The target is a bacterial DUF1883 domain-containing protein.

Target sequence: MKFTHYDLNMCERGQKIEVTLKDNTANVLLLDDDNFQKYKKRRNYKYNGGHMTDTVSVLLIPYSGHWHVVVDRGGYAGTVQSSVRVIAD

Starting nanobody, numbered sequentially along the chain: QVQLVESGGGLVQAGGSLTLSCVASGRTSGVLAMGWFRQAPGKEREFVAAIRLGSGSTNYADSVKGRFTISRDDAKNTVYLQMNSLKPEETAVYYCAAEYLLTNSFSAEEYDYWGQGTQVTVSS

In silico complex, binder last:
């Protein structure tokens, strides 16, 4: 499955992740490191986020740890432009 | 972390109705999902209903669809389970569960936060 990956490294509880999409909609998944490994292995995983239709969305880091953002098209054809930044609380 | 307290259980005749409540306290901001599970004696906890707090989307076990309704009151940090047309086999301890992350799997191990449970007894 094709996806774009952003490694956020260590994040702290309460930090917010701003995700911007351009030219298409997509699934945006905020995953801790364990769940990112499960995502890559096509196993059940837990996440914050989901299907995004807005240009900008903000996702909360629920607990400290190593976090990732994944952007995928859910198997639909086409591409999406994305960017990610971490917002201090 | 988040703490959960269930109430509203009790004794009811078959065909009757009950409303369960689950009040969340502590760190409630960031909770993304809440749900109800039940456990009959000698059995494992089984999924009953879940609600995603952002979208409001709900899911139900097949055995309760059309009879049970999960809902929420954000102002009170409370989730409800309306149970109608109750059957004796629905006698169980009902547990509220919560999670800071979403999942498409409705198994109990995907939820990290649990209440103490409330007993529902359905007599024939």
């Amino acid at each position: 499955m094709k996806f774009t990956h952003y490694d956020l490294n260590m994040c702290e509880r309460g930090q917010k992740i701003e995700v911007t999409l351009k030219d298409n909609t997509a699934n945006v998944l905020l995953l801790d490191d364990d769940n990112f490994q499960k995502y890559k292995k096509r196993r059940n995983y837990k996440y914050n986020g989901g299907h995004m239709t807005d240009t900008v969305s903000v996702l909360l880091i629920p607990y400290s740890g190593h976090w990732h953002v994944v952007v995928d098209r859910g198997g639909y054809a086409g591409t999406v432009q994305s960017s990610v930044r971490v917002i201090a609380d | 972390q988040v703490q959960l307290v269930e109430s509203g259980g009790g004794l009811v005749q078959a065909g009757g109705s009950l409303t369960l409540s689950c009040v969340a306290s502590g760190r409630t901001s960031g909770v993304l999902a809440m749900g109800w599970f039940r456990q009959a004696p000698g059995k494992e906890r089984e999924f009953v209903a879940a609600i995603r707090l952002g979208s409001g989307s709900t899911n139900y076990a097949d055995s309760v669809k059309g009879r049970f309704t999960i809902s929420r009151d954000d102002a009170k940090n409370t989730v409800y389970l309306q149970m109608n047309s109750l059957k004796p086999e629905e006698t169980a301890v009902y547990y509220c569960a919560a999670e800071y992350l979403l999942t498409n799997s409705f198994s109990a191990e995907e939820y990290d936060y649990w209440g103490q449970g409330t007993q529902v007894t359905v007599s024939s």

All structures and binding effects here are predictions from evaluating computer-built interfaces, not measurements.

## Trial 1: R27Q and L102F

What happens when the binder takes R27Q in CDR1 and L102F in CDR3? The pair is predicted to boost binding and enters the parent sequence. Gln27 still rests against the target's Arg13, giving up a hydrogen bond to the target's Pro62 backbone but removing a close pairing of positive charges. Phe102, like leucine, lies against the target's Tyr47 and shares a backbone hydrogen bond with it. The binder's Ser29 and Tyr100 also gain contacts with the target's Arg13 and Tyr63, respectively. Less repulsion is a plausible explanation, but this trial cannot separate the mutations.

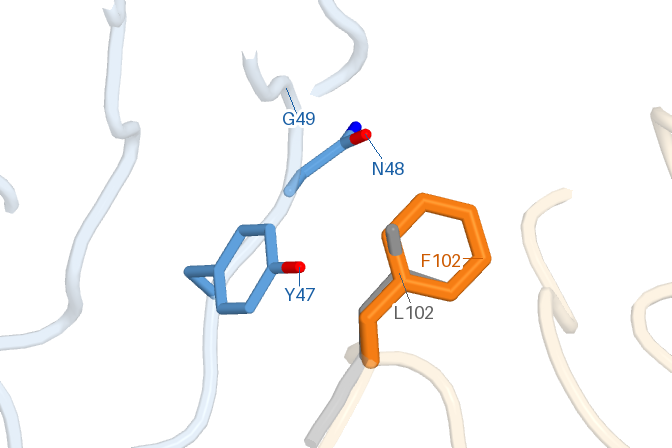
L102F beside the target's Tyr47, Asn48 and Gly49, with the old side chain gray, the new one orange and target residues blue. Each close-up shows one of several predicted models, with close polar atoms joined by dashes; the text counts only contacts that most of the models share.

## Trial 2: N104D

How does the CDR3 mutation N104D fare? It is superior by the score and is kept. Asn104 only grazes the target's Tyr47, whereas Asp104 presses against it and forms a hydrogen bond. The similarly sized carboxylate is a strong acceptor, which may steady this contact.

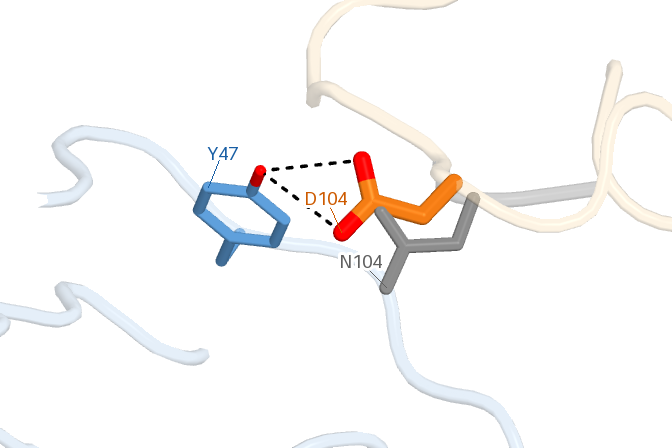
N104D with the target's Tyr47.

## Trial 3: F102L

What does restoring leucine with F102L do? It is predicted to be neutral, so Phe102 stays. Both residues make the same contacts with the target's Tyr47, although the binder's Asp104 no longer nestles against that tyrosine. This suggests that R27Q supplied the gain in trial 1.

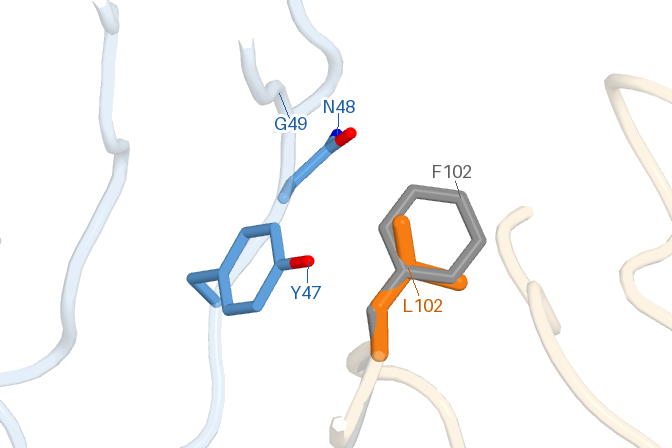
F102L with the target's Tyr47, Asn48 and Gly49.

## Trial 4: E99D

Does shortening a CDR3 acid with E99D matter? The mutation is expected to help and joins the parent sequence. Glutamate and aspartate both lie against the target's Lys46 and form a salt bridge with it, so the contacts do not explain the gain. Perhaps the shorter chain sacrifices less freedom of movement.

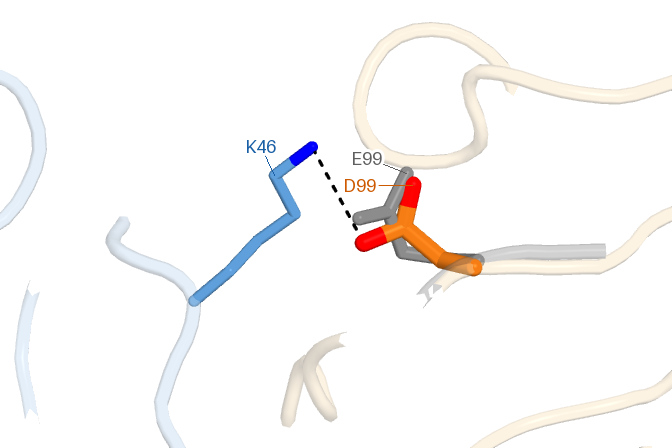
E99D with the target's Lys46.

## Trial 5: D104Y

What about an aromatic ring, through D104Y? This is predicted to diminish binding sharply and is dropped. Asp104 touches and hydrogen-bonds to the target's Tyr47, while the variant cannot be placed reliably on the target. The site may favor a compact polar group.

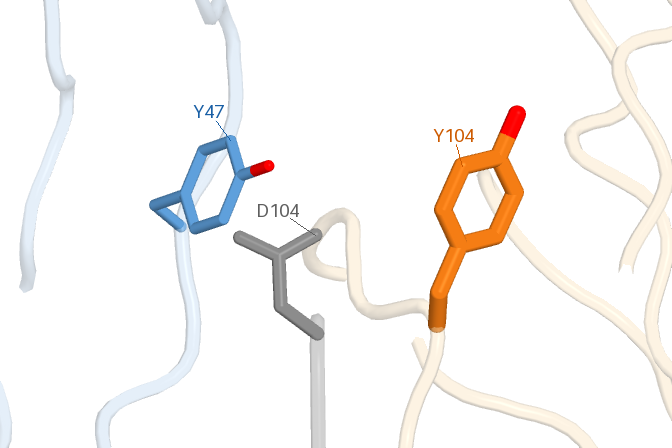
D104Y overlaid on the parent's pose, with the target's Tyr47.

## Trial 6: S105T

What does the extra methyl group of S105T bring to CDR3? The variant is far inferior by the score, and Ser105 remains. Both side chains rest on the target's Asn44, leaving the loss unexplained by contacts. Threonine's branch might crowd the site or alter the loop's shape.

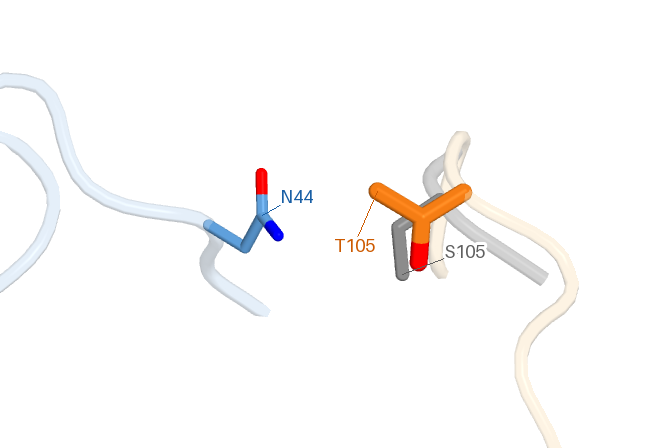
S105T with the target's Asn44.

## Trial 7: T103S and D104N

How do the neighboring CDR3 mutations T103S and D104N work together? They are predicted to be neutral, and neither is adopted. Thr103 brushes the target's Tyr45 and Lys46, and serine does likewise while also grazing Tyr47. Asn104 keeps the hydrogen bond to that tyrosine but loses the close packing. A charge at 104 thus seems dispensable here, though the mutations could offset each other.

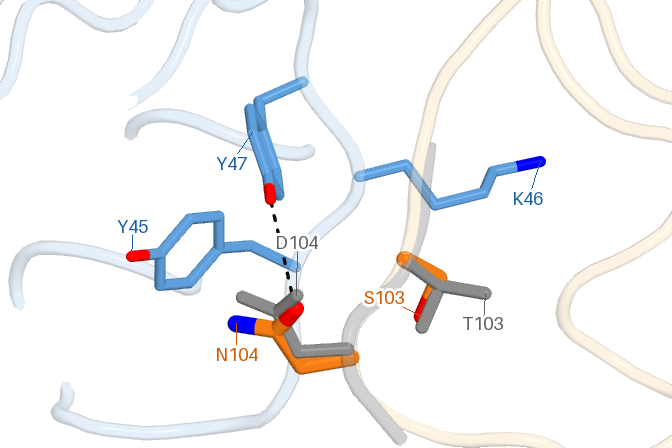
T103S and D104N with the target's Tyr45, Lys46 and Tyr47.

## Trial 8: D104N and S105T

What if D104N is paired with S105T instead? The combination is expected to hurt considerably and is discarded. Asn104 now only skims the target's Tyr47, while Thr105 still meets the target's Asn44. Against the target's Lys46, the binder's Thr103 gains packing and its Glu110 loses it. S105T is the likelier cause, since it produces a large loss alone.

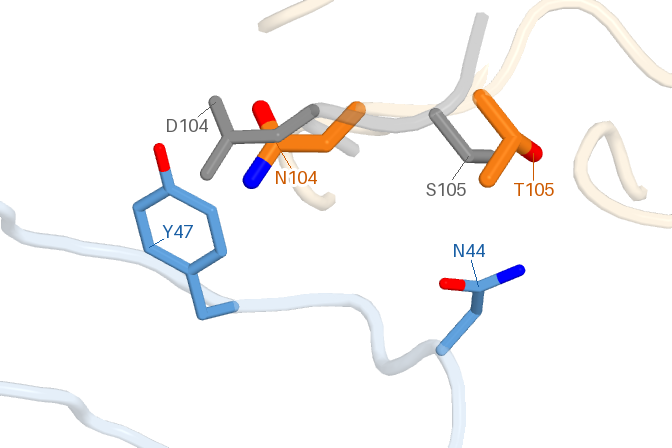
D104N and S105T with the target's Asn44 and Tyr47.

## Trial 9: F102S

What follows from placing a small polar residue in CDR3 with F102S? It is predicted to be strongly deleterious, so Phe102 stays. Phenylalanine covers part of the target's Tyr47, and with serine no dependable binding arrangement emerges. Although serine has the same backbone groups, their hydrogen bond may need a larger nonpolar side chain for support.

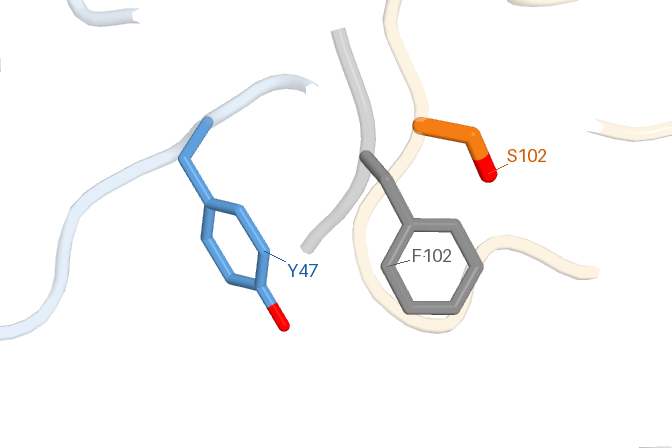
F102S with the target's Tyr47.

## Trial 10: F102H

How does a different ring perform, in F102H? It is much inferior by the score and is set aside. The parent's contacts with the target's Tyr47 give way to an uncertain pose. Since leucine is tolerated and the more polar histidine is not, hydrophobicity seems to matter more than aromaticity.

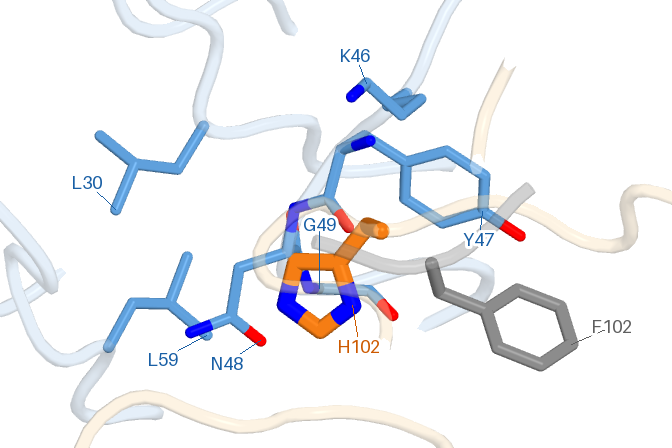
F102H overlaid on the parent's pose, with target residues including Lys46, Tyr47, Asn48 and Gly49.

## Trial 11: L32I and Y100L

What comes of combining L32I in CDR1 with Y100L in CDR3? Together they are predicted to diminish binding greatly, and neither is retained. In the parent, Leu32 sits against the target's Asn48, and Tyr100 against the target's Pro62 and Tyr63. The variant has no trustworthy pose. Moving a branch or removing a ring could spoil the fit, but neither mutation is tested alone.

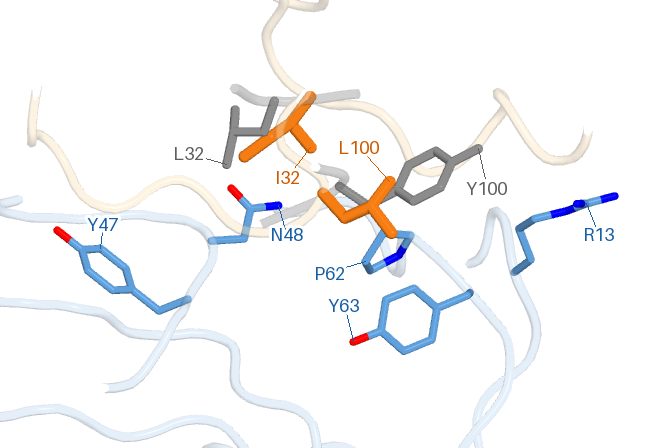
L32I and Y100L with the target's Arg13, Tyr47, Asn48, Pro62 and Tyr63.

## Trial 12: R52L

What is the effect of R52L in CDR2? It is expected to hurt substantially, and Arg52 remains. In the parent, arginine hydrogen-bonds to the backbone of the target's Gly49, whereas leucine makes no lasting contact. The binder's Asp104 and Ser105 also lose their hold on the target's Tyr47 and Asn44, suggesting that Arg52 helps position CDR3.

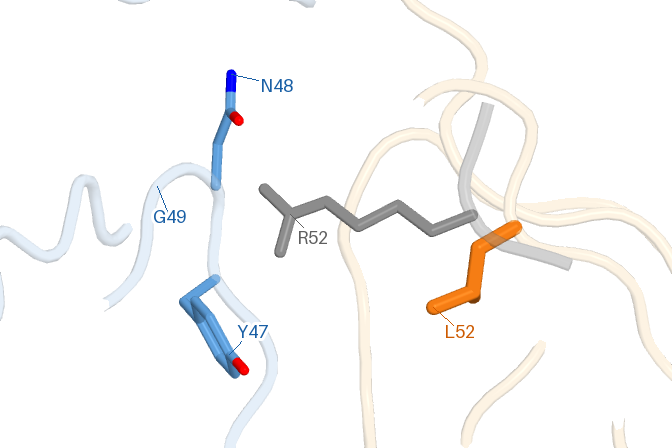
R52L with the target's Tyr47, Asn48 and Gly49.

## Trial 13: F102R

Where does a long, charged side chain lead, in F102R? The mutation is predicted to be highly deleterious and is not kept. Phe102 fits against the target's Tyr47, but the arginine variant's placement is unresolved. Size alone appears insufficient, consistent with a preference for nonpolar residues.

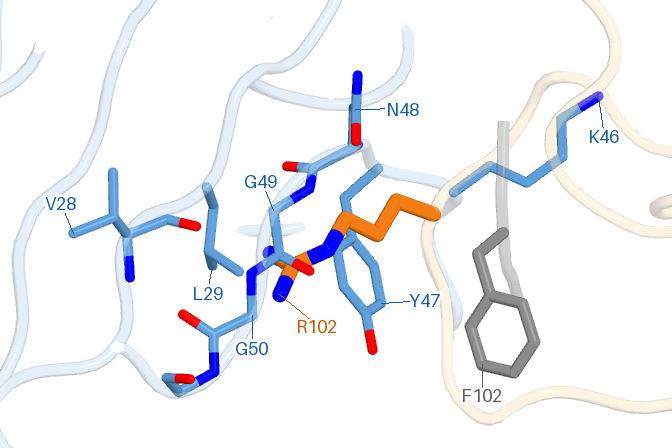
F102R overlaid on the parent's pose, with target residues including Lys46, Tyr47, Asn48 and Gly49.

## Trial 14: F102L

How does F102L behave now that the parent carries Asp99? It is again predicted to be neutral, leaving the parent sequence unchanged. Leucine preserves both the packing and the backbone hydrogen bond with the target's Tyr47, so either hydrophobic residue appears adequate.

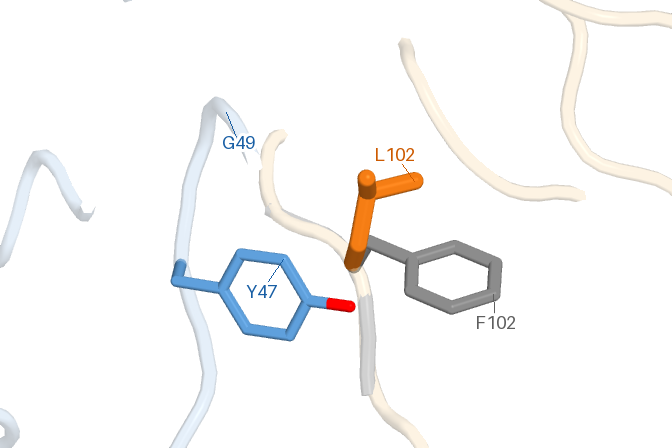
F102L with the target's Tyr47 and Gly49.

## Trial 15: T103D

What does another CDR3 acid contribute, through T103D? It is predicted to diminish binding markedly and is dropped. Thr103 has only glancing contact with the target's Tyr45 and Lys46, yet the variant lacks a reliable pose. Those contacts do not explain the loss. Repulsion from the binder's adjacent Asp104 is one possibility.

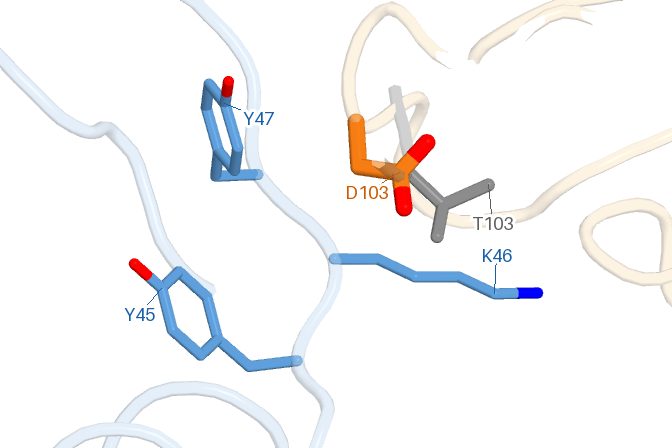
T103D with the target's Tyr45, Lys46 and Tyr47.

## Trial 16: R52V

How does a short, branched residue do in CDR2, with R52V? The variant is far inferior by the score, so Arg52 stays. Valine's side chain cannot reproduce the hydrogen bond to the target's Gly49 backbone, and the modelled placement is uncertain. As with leucine, the loss of a long, charged donor probably matters.

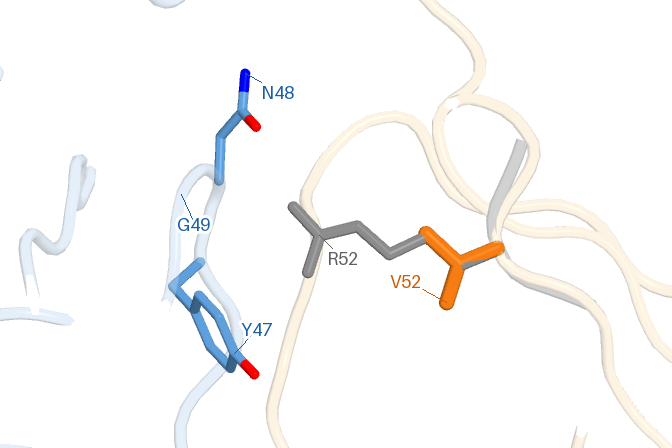
R52V overlaid on the parent's pose, with the target's Tyr47, Asn48 and Gly49.

## What the target favors

The best design carries R27Q, E99D, L102F and N104D. It has a confidently modelled interface and is far superior to the start by the score.

Final sequence: QVQLVESGGGLVQAGGSLTLSCVASGQTSGVLAMGWFRQAPGKEREFVAAIRLGSGSTNYADSVKGRFTISRDDAKNTVYLQMNSLKPEETAVYYCAADYLFTDSFSAEEYDYWGQGTQVTVSS

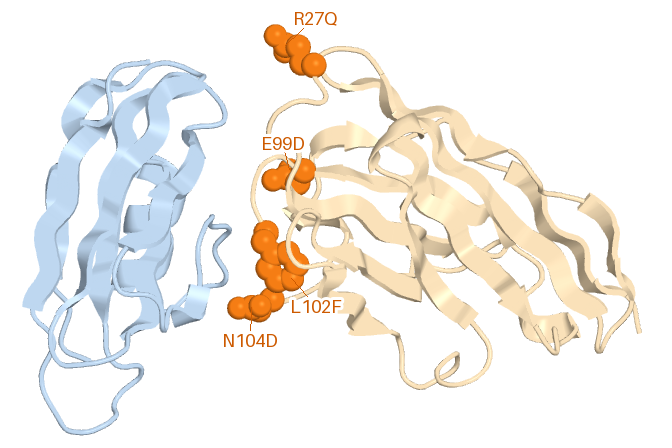
The whole final complex, with the target pale blue, the binder pale orange and side chains that differ from the start as orange spheres.

The predictions favor a CDR3 fitted along the target's loop from Asn44 to Gly49. The target's Lys46 pairs with acids at binder positions 99 and 112, with aspartate preferred at 99, and also contacts the binder's Glu110. The target's Tyr47 is best served by phenylalanine or leucine at 102 and a compact polar residue, preferably aspartate, at 104. The binder's Leu101, never varied, lies against the target's Lys46, Tyr47, Asn48 and Trp67.

Around this core, the predictions support keeping the binder's Arg52 and Ser105, keeping Leu32 and Tyr100 as a pair, and probably using a neutral residue at 27 beside the target's Arg13. They argue against polar or charged residues at 102, aspartate at 103, tyrosine at 104, threonine at 105 and aliphatic replacements for Arg52.